# An antibody meets archaeal RNA polymerase subunit H

The starting design is an antibody Fv set against subunit H of an archaeal DNA-directed RNA polymerase. Its heavy-chain loops and its first and third light-chain loops meet a charged stretch of helix and loop. All structures and binding outcomes here are computer predictions, not measurements.

Target: MPDGGKIDVSLNNLVPKHEVISKSEEDKLLEAIGIRKQQLPKLKVTDPQCKLLGAKIGDVVKISRTDMGPNYYYRRVVK

Starting design: VH: QVQLQQSGAELMKPGASVKISCKATGYTFTDSIMEWVKQRPGHGLEWIGEIDTETGRIHYNEKFKGKATFTADKSSNTAYMQLSSLTSEDSAVYYCAREDLTDDIFIDYWGQGTSVTVSS VL: DIKMTQSPSSMYASLGERVTITCKASQDIDDYLNWFQQKPGKSPKTLIYRASNLADGVPSRFSGSGSGQDYSLTISSLEYEDMGIYYCLQDKSIRLTFGSGTKLEIK

Predicted complex (target, then binder):
């Protein structure tokens, strides 16, 4: 487990970290990968993870999977 | 009921500018992207560009860069397109259309269209 | 830009006929393909989104099919109210592009 001296995530590593990204980060993401926001995979606003985050429809949620290597997934919150 | 109400027809002189409005009702304005489309008689539909009404992020068709300018006013739920340096080639019907970010459907509602006629 | 080649440019068909309109993209658009109908003097109306999904309020005689670069709109049994111009549109890329349109007239 090559952890280059970073934050210890062992306390809750069974649940991927979910976070709402800022509109600035969203703009940079979409520009960098050259896709339309509508092309992001969806996450229902009623999903328990959205409730926990206070996520709103139209937000983009970043999902970090550190237990299997540094992978980031993005989902667009919808109805 | 979702409605996009566009401003009325315009008769313009060459070289002038025109600003077309698109007032949205019946939904949360900032949950959408507003698309702008040009239609010349006999020429079909042509995409001008889009604006994300929450962030102000704009994408223009390169053909219309410098010709069209988009803005959105959250307080009045109104999107605007300004066309500058008008020529006879700008004579067309212009549509606004909503892309609903809360759903999978692309464009689900269109404005009624705004006719712009540029005299020669 | 992704080019959309729509055919035919115009056609005549009889009431009750099965009508098929095609649209070919210059590259794979992964079902990001939409169909619109425009009647004279009216705004366009969405018929099909994501290649095959029927928009609300659209009669079931309309259907969409295809994948990759090749897509079709089918009217299973043509009615008088179906006369108009049909457009495809890809929303795969940031720069949206329409097909040139198909004018459908009834004999």
């Amino acid at each position: 487990m090559p952890d280059g001296g970073k934050i210890d995530v062992s306390l809750n590593n069974l649940v991927p970290k979910h976070e709402v990204i800022s509109k600035s980060e969203e703009d940079k993401l979409l520009e960098a990968i050259g896709i339309r926001k509508q092309q992001l995979p969806k996450l229902k606003v009623t999903d328990p993870q959205c409730k926990l985050l206070g996520a709103k429809i139209g937000d983009v949620v970043k999902i970090s999977r550190t237990d299997m290597g540094p992978n980031y997934y993005y989902r667009r919150v919808v109805k | 009921q979702v409605q996009l109400q566009q401003s009325g027809a315009e008769l313009m002189k060459p070289g002038a500018s025109v600003k077309i409005s698109c007032k949205a009702t019946g939904y949360t304005f900032t949950d959408s992207i507003m698309e702008w489309v040009k239609q010349r008689p006999g020429h079909g539909l042509e995409w001008i560009g889009e604006i994300d009404t929450e962030t102000g992020r704009i994408h223009y068709n390169e053909k219309f860069k410098g010709k069209a300018t988009f803005t959105a006013d959250k307080s009045s739920n109104t999107a605007y397109m300004q066309l500058s340096s008008l020529t006879s080639e700008d004579s067309a019907v212009y549509y606004c259309a909503r892309e609903d970010l809360t759903d999978d459907i692309f464009i689900d509602y269109w404005g009624q269209g705004t006719s712009v006629t540029v005299s020669s | 830009d992704i080019k959309m080649t729509q055919s035919p440019s115009s056609m005549y068909a009889s009431l009750g006929e099965r009508v098929t309109i095609t649209c070919k993209a210059s590259q794979d658009i992964d079902d990001y393909l939409n169909w619109f109908q425009q009647k004279p003097g009216k705004s366009p109306k969405t018929l099909i989104y994501r290649a095959s999904n029927l928009a609300d309020g659209v009669p079931s005689r309309f259907s969409g099919s295809g994948s990759g670069q090749d897509y079709s709109l089918t009217i299973s049994s043509l009615e008088y109210e179906d006369m108009g111009i049909y457009y495809c549109l890809q929303d795969k890329s940031i720069r949206l592009t329409f097909g040139s349109g198909t004018k459908l007239e009834i004999k």

Antibody residues carry H: or L: for the heavy or light chain and are numbered sequentially along each. Residues without a prefix belong to the target.

The target's R36, on a loop, forms salt bridges with H:E35, H:E50, H:E99 and L:D91, and rests against L:L96. CDR-H2 faces the helix bearing K23, E26, D27 and E31. CDR-H3 runs from K37 and Q38 toward the target's C-terminus, while the light chain touches G34 and Q39.

## CDR-H3 and CDR-L3

The first trial combines L to Y at position H:101 with T to D at position H:102, which basically leaves predicted binding where it was. The tyrosine keeps the contact with K37 and the backbone hydrogen bond to R76, but trades Q38 for G58. The aspartate leaves I57, lies against V78 and K79, and adds hydrogen bonds involving K42 and K79. These exchanges may cancel out, and neither substitution is kept.

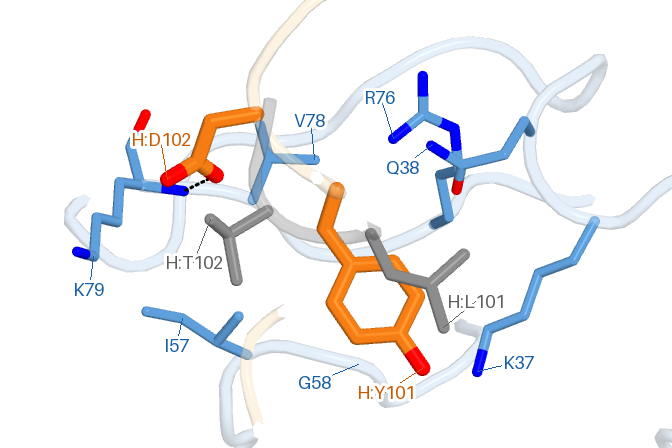
L to Y at H:101 and T to D at H:102 near the target's K37, Q38, R76 and K79, with old side chains gray, new ones orange and target residues blue. Each close-up shows one of several predicted models, with close polar atoms joined by dashes; a bond that most other predictions lack is treated as absent in the text.

Next comes I to E at position L:94, predicted to be indistinguishable from the starting design. Both side chains lie against G34, and the new charge finds no salt-bridge partner. The isoleucine stays.

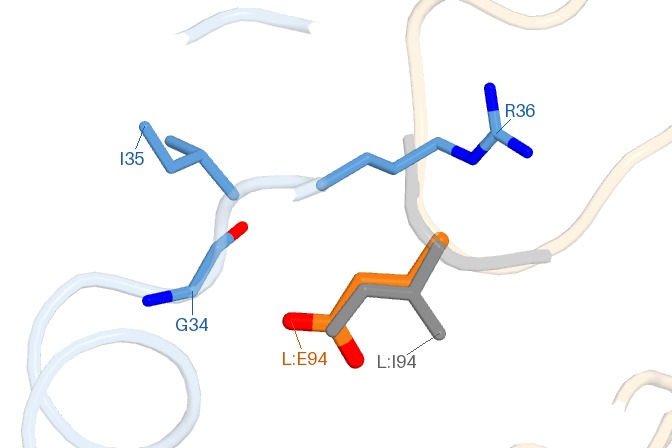
I to E at L:94, beside the target's G34, I35 and R36.

With E to D at position H:99, the antibody is expected to bind just as strongly. The shorter acid still pairs with R36 and hydrogen-bonds to Q38, so either length seems to serve. The starting design remains the reference.

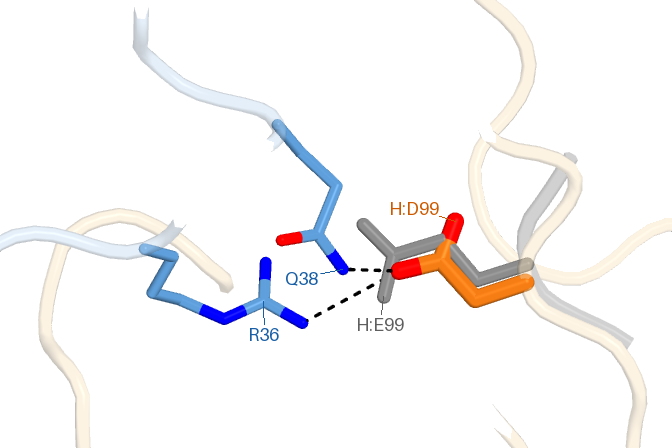
E to D at H:99, with the target's R36 and Q38.

## Around the R36 loop

Together, E to T at position H:35 and I to T at position L:94 push predicted binding upward. H:T35 gives up the salt bridge to R36 and has no steady target contact, while L:T94 shifts from G34 to I35. Removing an acid from a crowded cluster might ease repulsion, or the smaller light-chain residue might fit better, but this trial cannot separate the two. Both enter the best design so far.

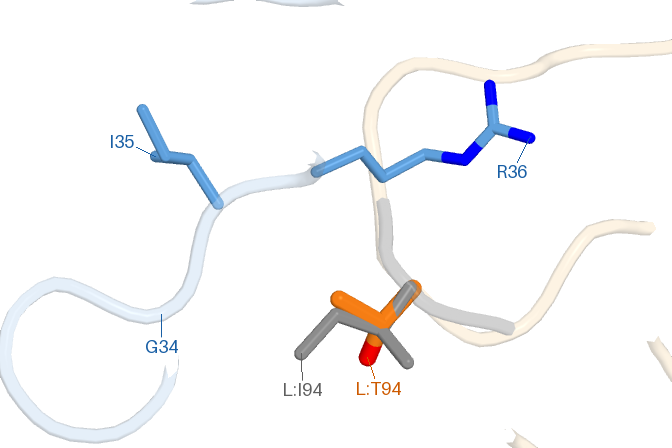
I to T at L:94, beside the target's G34, I35 and R36.

## Across the heavy and light loops

The next trial pairs T to R at position H:55 with T to I at position H:102, and the model probably cannot tell it from the best design so far. H:R55 keeps touching K23 and gains a salt bridge to E26, but also approaches the positive K37. H:I102 holds I57 and loses K79. With gains and losses apparently balanced, both are set aside.

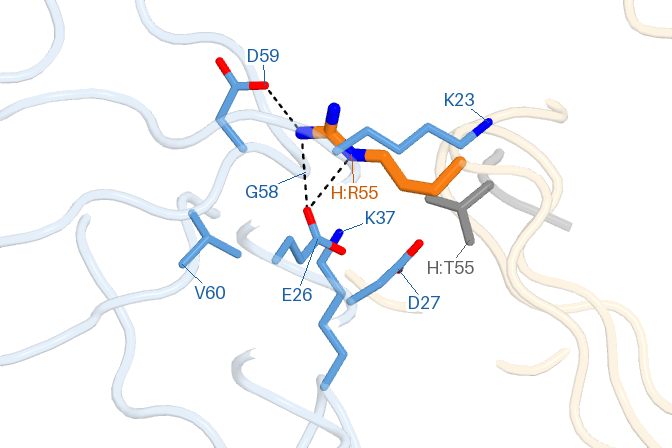
T to R at H:55, with target residues including K23, E26, D27 and K37.

Given L to Y at position L:96, the antibody is predicted to bind less strongly. The leucine rests against R36, whereas the tyrosine variant yields no reliable pose. A bulky ring may crowd the arginine, though that is a guess without a trustworthy structure. The leucine stays.

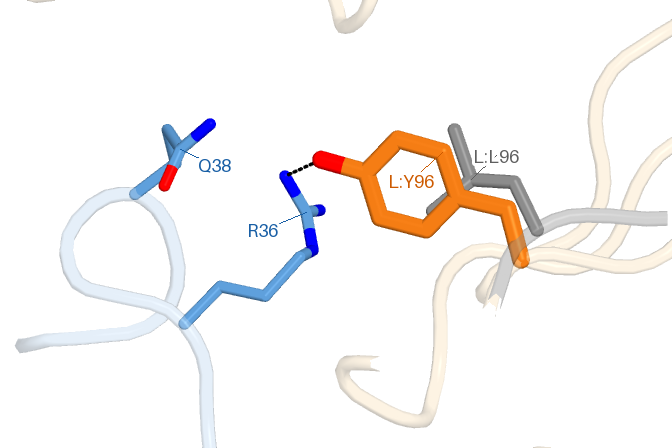
L to Y at L:96, with the target's R36 and Q38.

Tried again on the current background, E to D at position H:99 moves predicted binding nowhere. Aspartate again preserves the contacts with R36 and Q38, suggesting that the carboxylate matters more than its reach. Glutamate is retained.

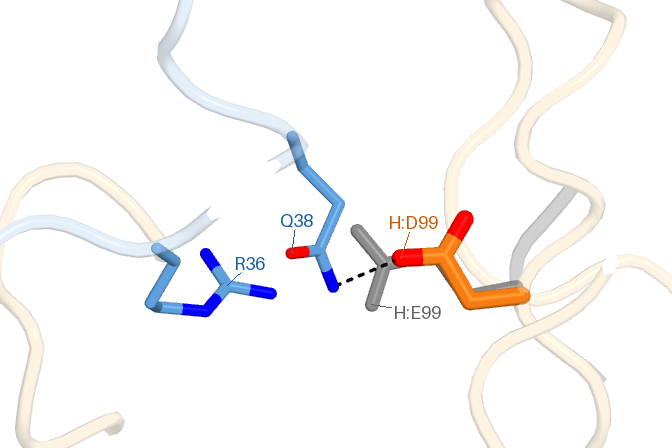
E to D at H:99 in this background, with the target's R36 and Q38.

For D to I at position L:91, the forecast is much the same binding as the best design so far. The salt bridge to R36 disappears, and isoleucine only grazes R36 and Q39. The remaining acids, or a new contact between H:F106 and Q38, may compensate. The substitution is not kept.

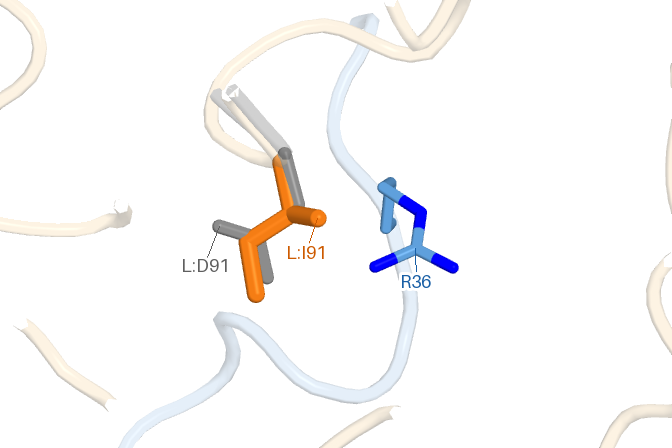
D to I at L:91, beside the target's R36.

## CDR-H2 and the K23–E31 helix

With D to R at position H:52, the antibody is predicted to bind far more strongly. The aspartate sat near E26, negative against negative. Arginine instead forms salt bridges with E26 and D27 and lies along K23. Nearby, H:D31 now pairs with K23 and H:T55 hydrogen-bonds to D27.

Turning repulsion into attraction likely outweighs the arginine's closeness to K37, along with some lost packing on Q38 and the lost bridge from H:R57 to E26. This becomes the best design so far.

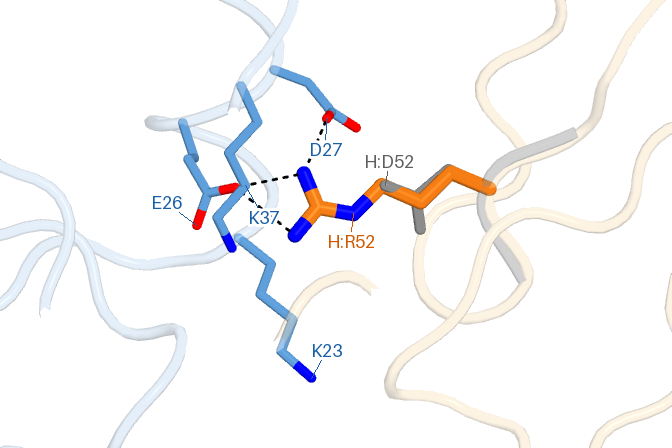
D to R at H:52, with the old binder laid onto the new pose and the target's K23, E26, D27 and K37 drawn.

## Heavy-chain residues facing K23 and R36

Combining D to Q at position H:31 with E to R at position H:99 sends predicted binding sharply downward. H:Q31 loses the salt bridge to K23. H:R99 loses both the bridge to R36 and the hydrogen bond to Q38, and puts a positive charge beside R36. That repulsion is a plausible cause, but the two substitutions share the result, and both are dropped.

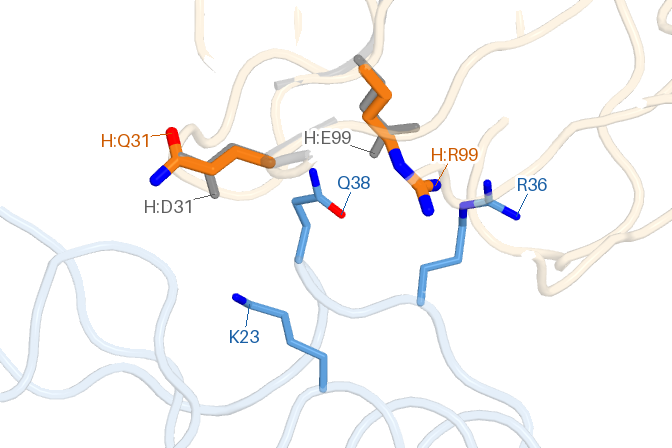
D to Q at H:31 and E to R at H:99, with the target's K23, R36 and Q38.

The reversal T to E at position H:35 is predicted to be about level with the best design so far. The salt bridge to R36 returns without evident benefit. This hints that L:T94 drove the earlier paired gain, although the background has since changed. H:T35 stays.

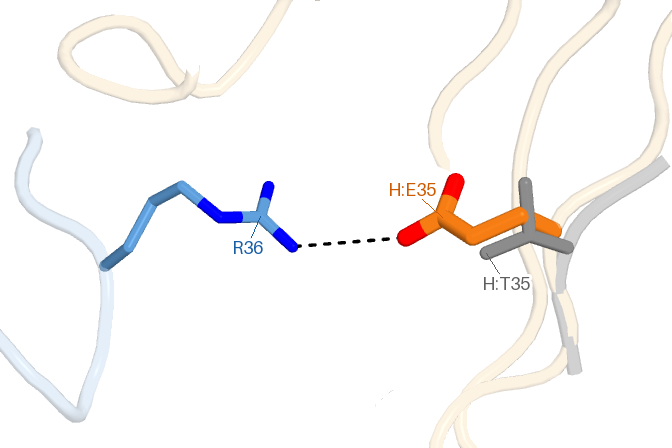
T to E at H:35, beside the target's R36.

After I to V at position H:33, the antibody is expected to bind just as strongly. Isoleucine only brushes R36 and valine makes no steady contact, so there seems little to lose here. Isoleucine is retained.

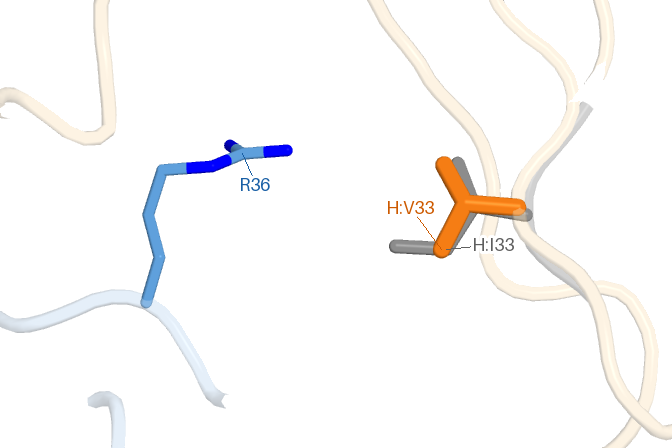
I to V at H:33, near the target's R36.

## CDR-H2 beside D27

Substituting T to L at position H:55 pushes predicted binding downward. Threonine touches K23 and D27 and hydrogen-bonds to D27, while leucine keeps only the packing against D27. H:H59 also loses contact with E31. Since arginine was tolerated here in an earlier pair, a polar side chain that reaches K23 may matter more than size. Threonine stays.

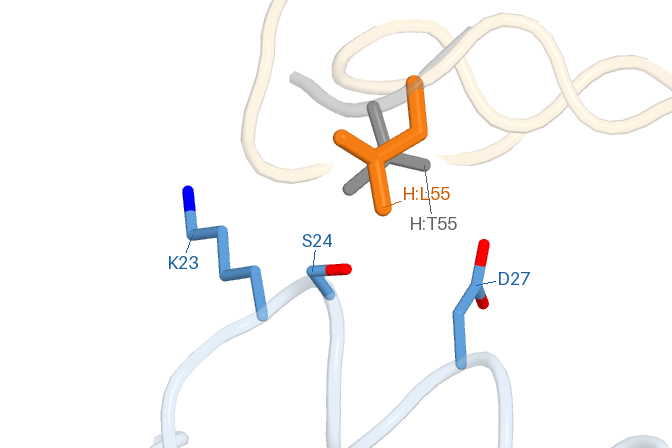
T to L at H:55, with the target's K23, S24 and D27.

R to N at position H:57 comes out probably indistinguishable from the best design so far in the model. Asparagine still lies against D27 and replaces the salt bridge to E31 with a hydrogen bond. A neutral donor appears sufficient, but the arginine is kept.

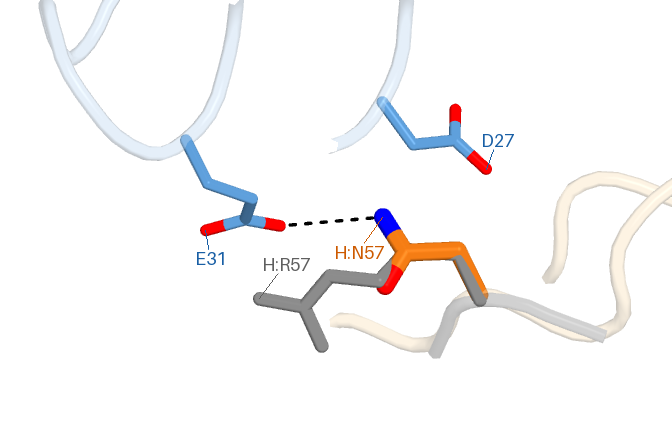
R to N at H:57, with the target's D27 and E31.

## Along CDR-H3

With D to E at position H:100, the antibody is predicted to bind more strongly. Aspartate grazes Q38 and glutamate has no steady target contact, so direct contacts do not explain the gain. The loop may settle differently: H:D103 gains a backbone hydrogen bond to R76 and H:I105 meets K37 and Q38, while H:D104 loses its salt bridges to K42 and R76. The substitution is kept.

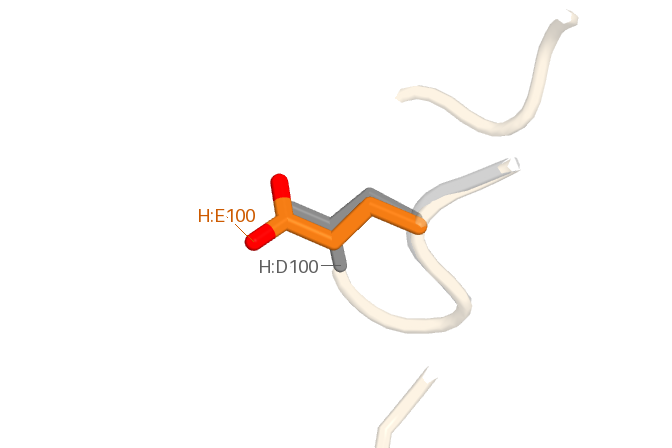
D to E at H:100, with no target residue close enough to be drawn.

## The whole interface

The overall best design carries H:T35, H:R52, H:E100 and L:T94. It is predicted to bind far better than the start, with a confidently modelled interface.

Final design: VH: QVQLQQSGAELMKPGASVKISCKATGYTFTDSIMTWVKQRPGHGLEWIGEIRTETGRIHYNEKFKGKATFTADKSSNTAYMQLSSLTSEDSAVYYCAREELTDDIFIDYWGQGTSVTVSS VL: DIKMTQSPSSMYASLGERVTITCKASQDIDDYLNWFQQKPGKSPKTLIYRASNLADGVPSRFSGSGSGQDYSLTISSLEYEDMGIYYCLQDKSTRLTFGSGTKLEIK

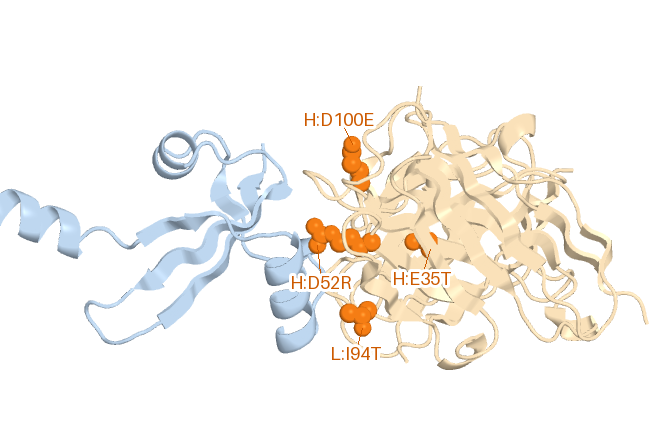
The final complex, with the target pale blue, the binder pale orange and the side chains that differ from the start as orange spheres.

The predictions favor matching charges along the target's helix. Arginine at H:52, facing E26 and D27, gives the largest gain over the acid it replaces. Beside it, they favor a polar residue such as threonine at H:55 over leucine, and accept arginine or asparagine at H:57. H:D31 supplies a partner for K23.

Around R36, the favored arrangement keeps H:E50, either acid at H:99, and leucine at L:96. Salt bridges from H:35 and L:91 each appear dispensable. Threonine at L:94 belongs to a favorable pair, and glutamate at H:100 seems to help indirectly, with H:L101 and H:I105 supplying nonpolar contact around K37 and Q38. The predictions argue against tyrosine at L:96, and against removing the acid at H:31 while making H:99 positive.